# An antibody Fv against a basic surface of a Holliday junction resolvase

The surface covered by this binder, on a Holliday junction resolvase from Micrococcales, consists mainly of an arginine-rich helix and a loop of mostly small residues flanked by further arginines. It offers positive charges, exposed backbone and modest patches for nonpolar packing.

Target sequence: MANRPKDIGTRAETAVVRAARTRGFPGADRLTLTGAHDRGDIGLAPGVIVEVKGGAAAKDASDGMIASWLAETERERLHAGAAVAFLVTQRAGVGPANANRWWAWWRLGSLPDLAVAPLHDQLVIRMQLADALQLLRGAGYGDPLDAGEASGSPNVPGGVRVQEVA

Starting Fv: VH: QVQLVQSGAEVKKPGASVKVSCKASGYTFTNLQINWMRQAPGQGLEWMGWILQGDGWTTYADKFQGRVTFTLDTSISTAYMELSRLRSDDTAVYYCARPPDDDNADAFEYWGQGTLVTVSS VL: DVVMTQSPLSLPVTLGQPASISCRSSQSDPLPDYDNFLHWYLQKPGQSPQLLIYLASNRASGVPDRFSGSGSGTDFTLKISRVEAEDVGVYYCMQAMHQPPTFGQGTKLEIK

Structure prediction before any mutation:
Amino acid sequence: MANRPKDIGTRAETAVVRAARTRGFPGADRLTLTGAHDRGDIGLAPGVIVEVKGGAAAKDASDGMIASWLAETERERLHAGAAVAFLVTQRAGVGPANANRWWAWWRLGSLPDLAVAPLHDQLVIRMQLADALQLLRGAGYGDPLDAGEASGSPNVPGGVRVQEVA
Amino acid sequence: QVQLVQSGAEVKKPGASVKVSCKASGYTFTNLQINWMRQAPGQGLEWMGWILQGDGWTTYADKFQGRVTFTLDTSISTAYMELSRLRSDDTAVYYCARPPDDDNADAFEYWGQGTLVTVSS
Amino acid sequence: DVVMTQSPLSLPVTLGQPASISCRSSQSDPLPDYDNFLHWYLQKPGQSPQLLIYLASNRASGVPDRFSGSGSGTDFTLKISRVEAEDVGVYYCMQAMHQPPTFGQGTKLEIK
């Protein structure tokens, strides 16, 4: 299938919105594009923005590209006055209908509810978008977690899992 | 040219297991994503789950959770589906399929030829 | 899971005449104003399914322009403007808007 760069970027953003709306963020939407200020791609919830990268560049992104995009994400967070921001990149082999499995990237100090001594700004955390959404819901953004969601995926066949969020 | 070539037909007894292979060729092997479907005789298509190369991430349809296992051997570009504790209603043609490398639609463009698995006493 | 309902299930058609197949989803796409993750496959007799239409309205590579898809939300349609002998087979819609992906029951197109 042939894809134009404009369509790839828009499709990546709408895939993230769709994944978020079905996973506890019914107000998620693409941010209004104003010419004055760049405030990120997605408004996930009040005070939460998301930067989205799709296509071949995102799928093959180097550590340096991820660091550069996280720096851009932080600038957009400050410009928007948002409390939280993170970067989502399309994952190789994972199409838009499965954007819940795409990569969500954070600087370690940007994780919600991480109240520890200042951390090195270059430390980077990667998780799946679904996990980032659940973490944010546990931190009080979006819809509250259901009992079955509060500690991960307890309905995983073959056992009960206890996991600390990084 | 992308090709998916599956292993040959199998006849099994109830309670046994079957392992179907799906060998991929004609594309770059850095991102091998394989979906599995089945089609009972005279019936429609049913999605069973998928596996992604890299971290070995799998998703199984609820109906098959606990009975099906997907694996991947990247050295020979081959995906496997193993279905255990077979029943007569597992008789079906099993297909592997995948989207194109630049997937932006989750459409299955490439399909294997299918593997008939017959479960009978 | 999302149920995809196709109509008709059996479609006898005279060569050269148009054909139309309906596919209805039990749940709507939460973003109906954007791309619709609804795909059509043709399974010819004795063959694997082949992708025919993706994202509701885009023809896959090599698919003749007599095939067209339309629709949004919960209602989708596949049309063949002039049926040819090679079009015989079973047509399936599949949704990829919600996990897991699900197929319609199939519509068997036959020449009468």

All structures and changes in binding described here are computed predictions, not measurements. Numbering is sequential along each chain. Binder residues are labelled VH or VL, and unlabelled residues belong to the target. Each design is made from the best so far, called the working design.

At the start, CDR-L1 lies along the target helix from Arg11 to Arg18. CDR-H2 faces Arg91 and Arg101, while CDR-H3 and CDR-L3 meet the loop between those arginines.

## Polar contacts around the helix and loop

The first design has serine in place of VL Asp35, and the predicted outcome is a large decline in binding. This CDR-L1 aspartate forms a salt bridge with target Arg11, whereas the serine variant cannot be placed reliably on the target. Serine is shorter and neutral, so the missing charge pair is a likely cause.

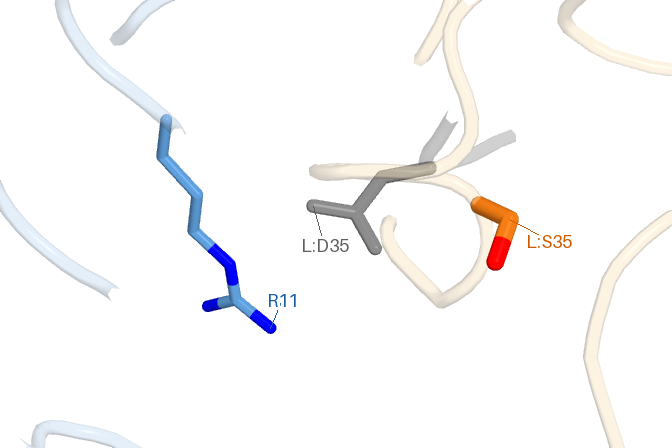
Serine (orange) in place of VL Asp35 (gray), with target Arg11 in blue. Here and below, any dashes link polar atoms that lie close in one sampled model; a bond that most other predictions lack is treated as absent in the text.

With proline in place of VH Asn104 and arginine in place of VL Tyr54, predicted affinity falls steeply. In the working design, the CDR-H3 asparagine hydrogen-bonds to target Asn3 and rests against Arg11, and the framework tyrosine touches Met1. The variant has no dependable pose. Proline restricts the backbone and arginine adds positive charge near a basic target, so either could be responsible.

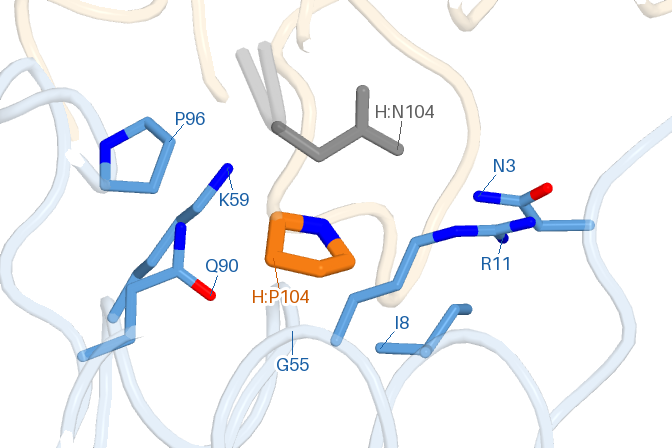
Proline in place of VH Asn104, with target residues including Asn3, Arg11 and Gln90.

Glutamine in place of VH Trp57, together with glutamate in place of VL Met97, gives a computed binding strength far below that of the working design. The CDR-H2 tryptophan lies against target Arg101 and Gln128, while the CDR-L3 methionine only grazes Arg18. No trustworthy arrangement emerges after the swaps, and their effects cannot be separated.

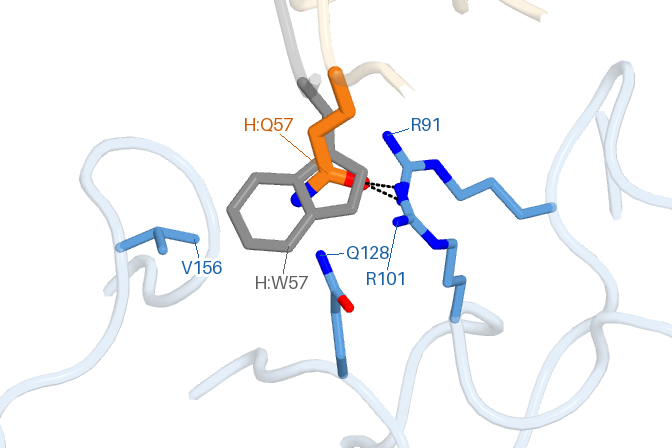
Glutamine in place of VH Trp57, with target Arg91, Arg101, Gln128 and Val156.

Serine in place of VH Asn104 and tyrosine in place of VL Gln99 amount to a large predicted loss. The swaps remove the amides that hydrogen-bond to target Asn3 and Asn98, respectively, and the resulting complex is too uncertain to read. Both replacements can form hydrogen bonds, but serine may be too short or tyrosine too bulky.

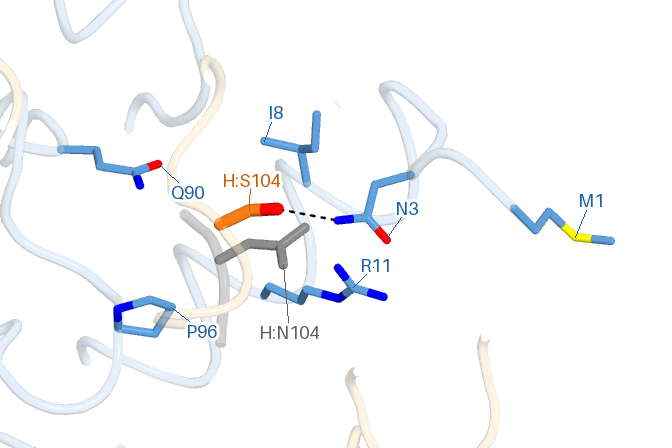
Serine in place of VH Asn104, with target residues including Asn3, Arg11 and Pro96.

## The VH loops beside target Gly93

Proline in place of VH Gln33, combined with glutamate in place of VH Asp102, is predicted to help greatly. VH position 33, in CDR-H1, only brushes target Gly93 with either side chain. In CDR-H3, the aspartate has marginal contact with Met1, Asn3 and Lys59, whereas the glutamate packs against Lys59 and Gly93, forming a salt bridge to the lysine and a hydrogen bond to the glycine backbone.

Elsewhere, VH Asp103 gains a backbone hydrogen bond with Arg11 and VL Pro30 meets Thr22, while some packing against Gly95 and Arg30 is lost. Better anchoring of CDR-H3 is a plausible explanation, although the proline may contribute by shaping the neighbouring loop. Both swaps enter the working design.

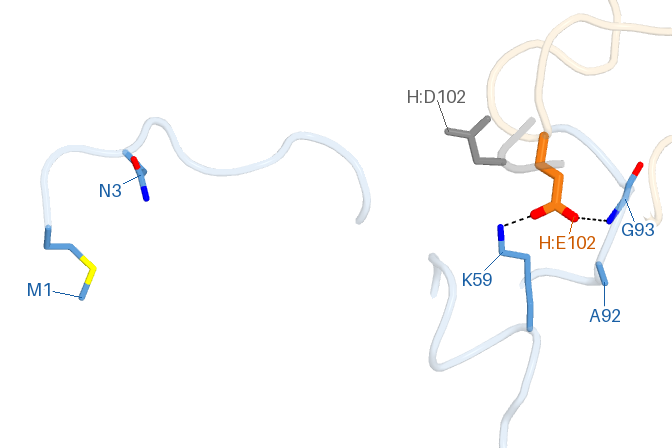
Glutamate in place of VH Asp102, with target residues including Lys59, Ala92 and Gly93.

## The VL face on the helix and the VH face on the loop

The next design has asparagine in place of VH Leu32 and threonine in place of VL Tyr34, and modelled binding declines sharply. The leucine makes only glancing contact with target Gly93, and the tyrosine leans on Thr14. With no reliable pose for the variant, lost packing and altered loop shape both remain possible causes.

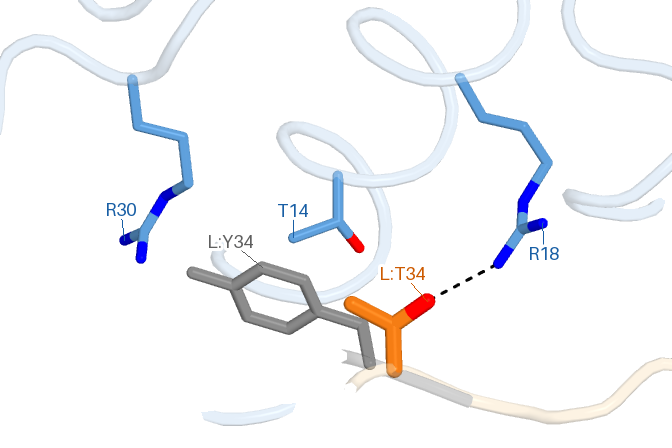
Threonine in place of VL Tyr34, with target Thr14, Arg18 and Arg30.

For asparagine in place of VH Trp57, predicted affinity stays about level. In the current working design, the tryptophan covers target Gln128, Gly158 and Gly159. Asparagine exchanges that packing for a hydrogen bond to Arg91, which suggests that a polar contact can compensate for the large ring. The swap is not carried forward.

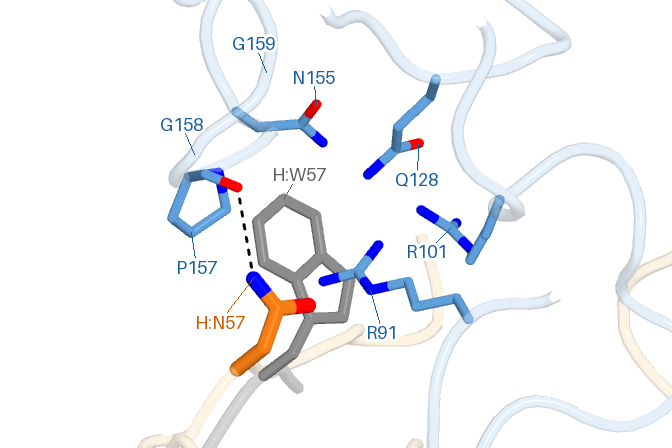
Asparagine in place of VH Trp57, with target residues including Arg91, Gln128, Gly158 and Gly159.

With histidine in place of VH Trp57 and leucine in place of VL Phe37, computed binding is far weaker. Histidine sits against target Arg91 and Arg101 instead of the tryptophan's partners. In CDR-L1, leucine keeps the phenylalanine's contacts with Arg18 and Ala97 but loses Pro96. Gains elsewhere, including a hydrogen bond from VH Asn104 to Arg11, do not compensate. Since VH position 57 tolerates asparagine, suspicion falls on the leucine, though this pair does not isolate it.

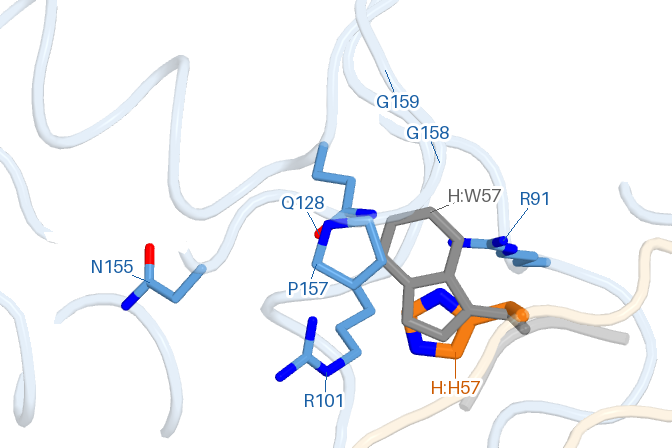
Histidine in place of VH Trp57, with target residues including Arg91, Arg101 and Gln128.

Serine in place of VL Asp29 is a heavy loss for predicted binding. The aspartate pairs with target Arg18, and without it the Fv has no well-defined position. As at VL position 35, a small neutral hydroxyl appears to be a poor substitute for a carboxylate facing a helix arginine.

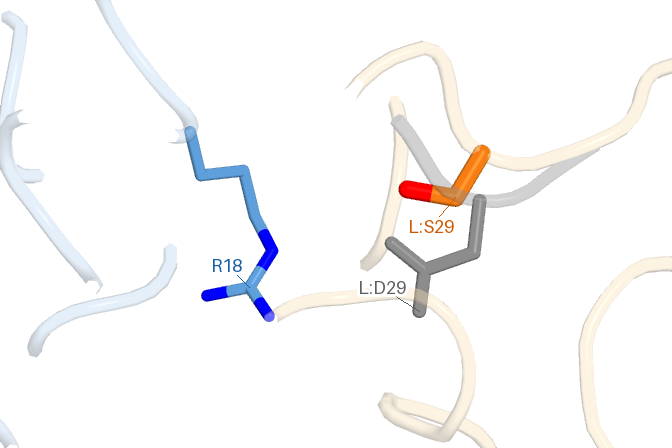
Serine in place of VL Asp29, laid onto the working design's pose beside target Arg18.

Methionine in place of VL Phe37 is predicted to hurt badly. The phenylalanine spans target Arg18, Pro96 and Ala97, touching helix and loop together, but methionine retains only Pro96. Contacts also rearrange in VH, where the salt bridge to Lys59 passes from VH Glu102 to VH Asp103. A flat, rigid ring probably fills this junction better than a flexible chain does.

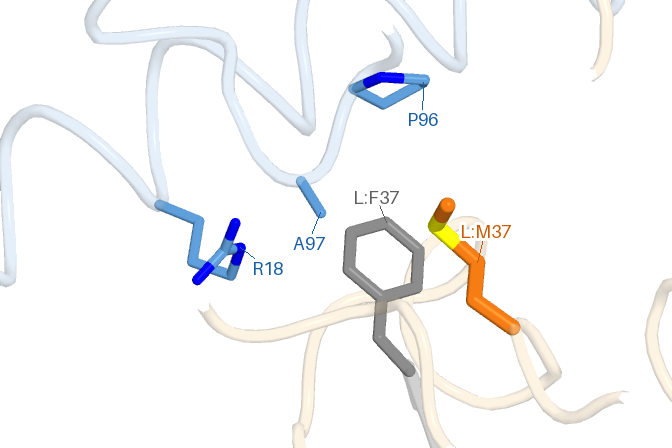
Methionine in place of VL Phe37, with target Arg18, Pro96 and Ala97.

Against the working design, tyrosine in place of VL Phe37 and leucine in place of VL Gln99 are predicted to leave a much poorer binder. The CDR-L3 glutamine hydrogen-bonds to target Asn98, Asn100 and the Ala97 backbone, which a leucine side chain cannot do. Tyrosine keeps the ring but adds a hydroxyl that may crowd the junction. The variant yields no credible pose to distinguish these explanations.

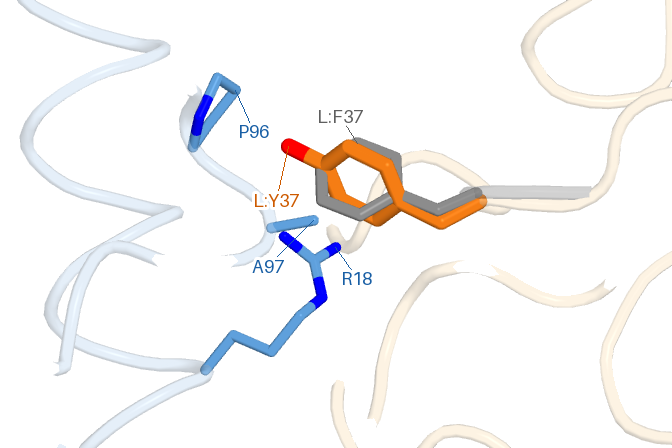
Tyrosine in place of VL Phe37, laid onto the working design's pose with target Arg18, Pro96 and Ala97.

Another design carries glutamate in place of VH Trp57, and the predicted outcome is an improvement. The ring's packing against target Gln128, Gly158 and Gly159 gives way to salt bridges with Arg91 and Arg101, a hydrogen bond to Gln128 and contact with Val156. VH Glu102 also reaches Ala92. Because neutral asparagine only matches tryptophan, negative charge is the likely advantage. The glutamate joins the working design.

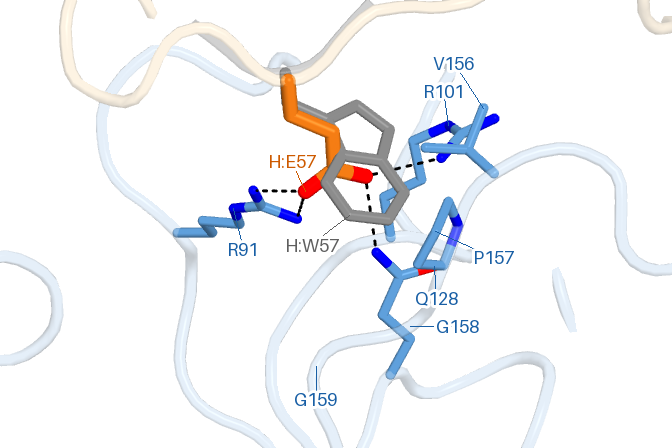
Glutamate in place of VH Trp57, with target residues including Arg91, Arg101, Gln128 and Val156.

With methionine in place of VH Leu32 and leucine in place of VL Asp35, modelled affinity drops a long way. The methionine loses the light touch on target Gly93. The new VL leucine keeps a backbone hydrogen bond with Arg18 and packs against Arg11 and Thr14, but cannot retain the Arg11 salt bridge. VH Glu102 also loses its bond to Gly93. Taken with the earlier serine variant, this suggests that packing does not replace charge at VL position 35.

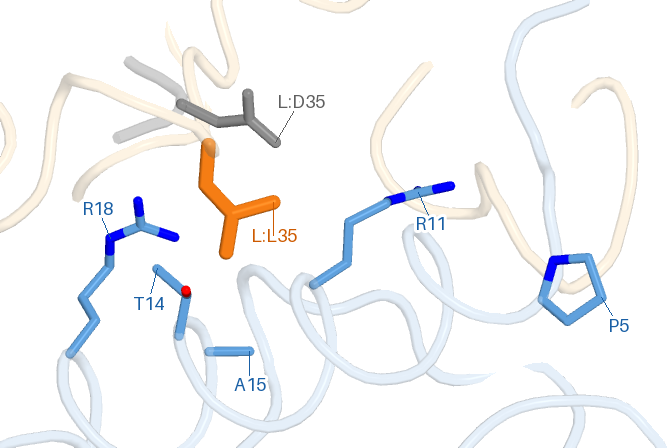
Leucine in place of VL Asp35, with target residues including Arg11, Thr14 and Arg18.

Tryptophan in place of VH Glu57, with phenylalanine in place of VL Ser57, gives lower computed binding strength. The tryptophan contacts target Arg91, Gln128, Val156 and Pro157, but the glutamate's salt bridges disappear, and VH Trp50 and VH Thr59 release Arg101. In CDR-L2, the serine has no lasting contact and the phenylalanine merely skims Arg4. The earlier single swap at VH position 57 points to the lost glutamate as the main cost.

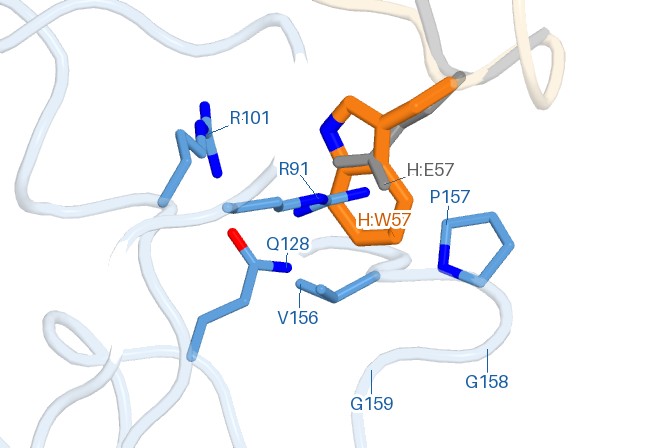
Tryptophan in place of VH Glu57, with target residues including Arg91, Arg101, Gln128 and Pro157.

Phenylalanine in place of VH Leu32 and proline in place of VL Tyr34 together count as a predicted loss. VH position 32 remains at the fringe of target Gly93, while the proline gives up the tyrosine's contact with Thr14. The Fv shifts, gaining hydrogen bonds to the backbone of Ala92 and Gly95 but losing packing at Ala92, Val94 and Arg101. Either swap could drive this movement.

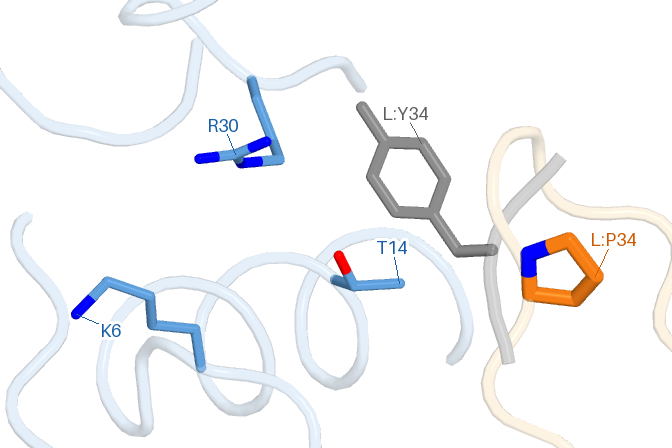
Proline in place of VL Tyr34, with target Lys6, Thr14 and Arg30.

Glutamate in place of VL Asp29, paired with glutamine in place of VL Tyr34, is expected to hurt binding severely. Glutamine preserves the contact with target Thr14, but the glutamate fails to keep the Arg18 salt bridge. Neighbouring VL Pro30 loses hold of Arg21 and Thr22, and VH Glu102 loses its bond to Gly93. Length as well as charge may therefore matter at VL position 29, although the missing tyrosine could share the blame.

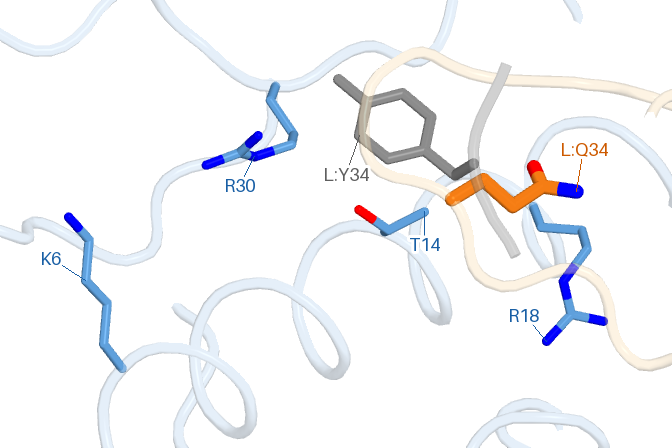
Glutamine in place of VL Tyr34, with target Lys6, Thr14, Arg18 and Arg30.

## CDR-H3 and target Lys59

Alanine in place of VH Pro99 and aspartate in place of VH Glu102 are predicted to make a better binder. VH position 99 has no persistent target contact before or after. The aspartate keeps the Lys59 salt bridge and the hydrogen bond to the Gly93 backbone, while shedding packing against Lys59 and Ala92. Elsewhere, VH Glu57 gains packing against Arg101, and some at Ala92 and Ala97 is lost.

These contacts do not readily explain the gain. Aspartate now makes bonds that it lacks in the starting Fv, so the surrounding loop geometry may matter more than the length of the acid. Both swaps are kept.

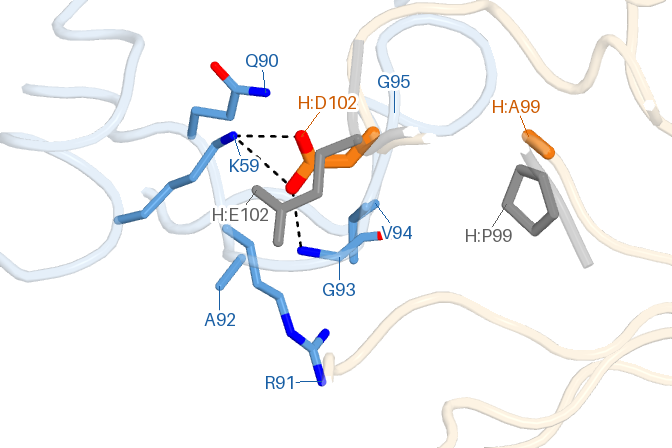
Aspartate in place of VH Glu102 and alanine in place of VH Pro99, with target Lys59 and the loop from Gln90 to Gly95.

## What the target surface favors

This last design is the best of the series and is predicted to bind far better than the start, from which it differs by VH Pro33, VH Glu57 and VH Ala99.

Best design: VH: QVQLVQSGAEVKKPGASVKVSCKASGYTFTNLPINWMRQAPGQGLEWMGWILQGDGETTYADKFQGRVTFTLDTSISTAYMELSRLRSDDTAVYYCARAPDDDNADAFEYWGQGTLVTVSS VL: DVVMTQSPLSLPVTLGQPASISCRSSQSDPLPDYDNFLHWYLQKPGQSPQLLIYLASNRASGVPDRFSGSGSGTDFTLKISRVEAEDVGVYYCMQAMHQPPTFGQGTKLEIK

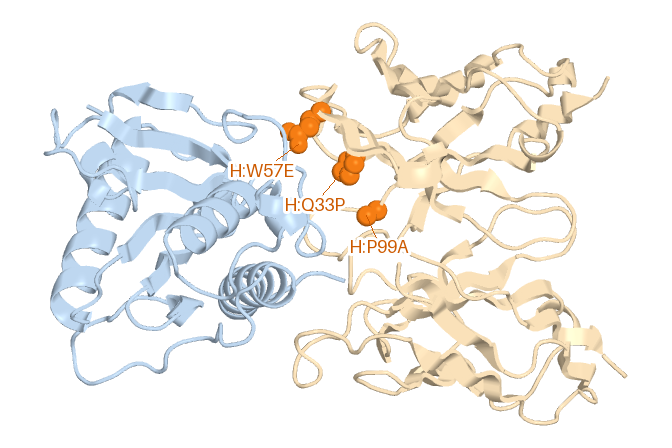
The whole final complex, with the target in pale blue, the binder in pale orange and the side chains that differ from the start as orange spheres.

The predictions favor carboxylates placed against the target's basic residues: VL Asp29 at Arg18, VH Glu57 between Arg91 and Arg101, and either acid at VH position 102 beside Lys59 and Gly93. They also favor keeping VL Asp35, although its Arg11 salt bridge is not evident in the final model. VH Pro33 and VH Ala99 accompany gains, perhaps through loop shape, but neither is tested alone.

Between the charged sites, the predictions favor phenylalanine at VL position 37, spanning Arg18, Pro96 and Ala97, while VL Pro30 and VL Leu31 line the helix. Paired swaps give less direct support for VL Tyr34 against Thr14, for the amide of VL Gln99 beside Asn98 and Asn100, and for VH Asn104. The changes to avoid, on these predictions, are neutralizing the CDR-L1 aspartates, replacing the VL Phe37 ring with an aliphatic chain and exchanging a salt bridge for nonpolar bulk.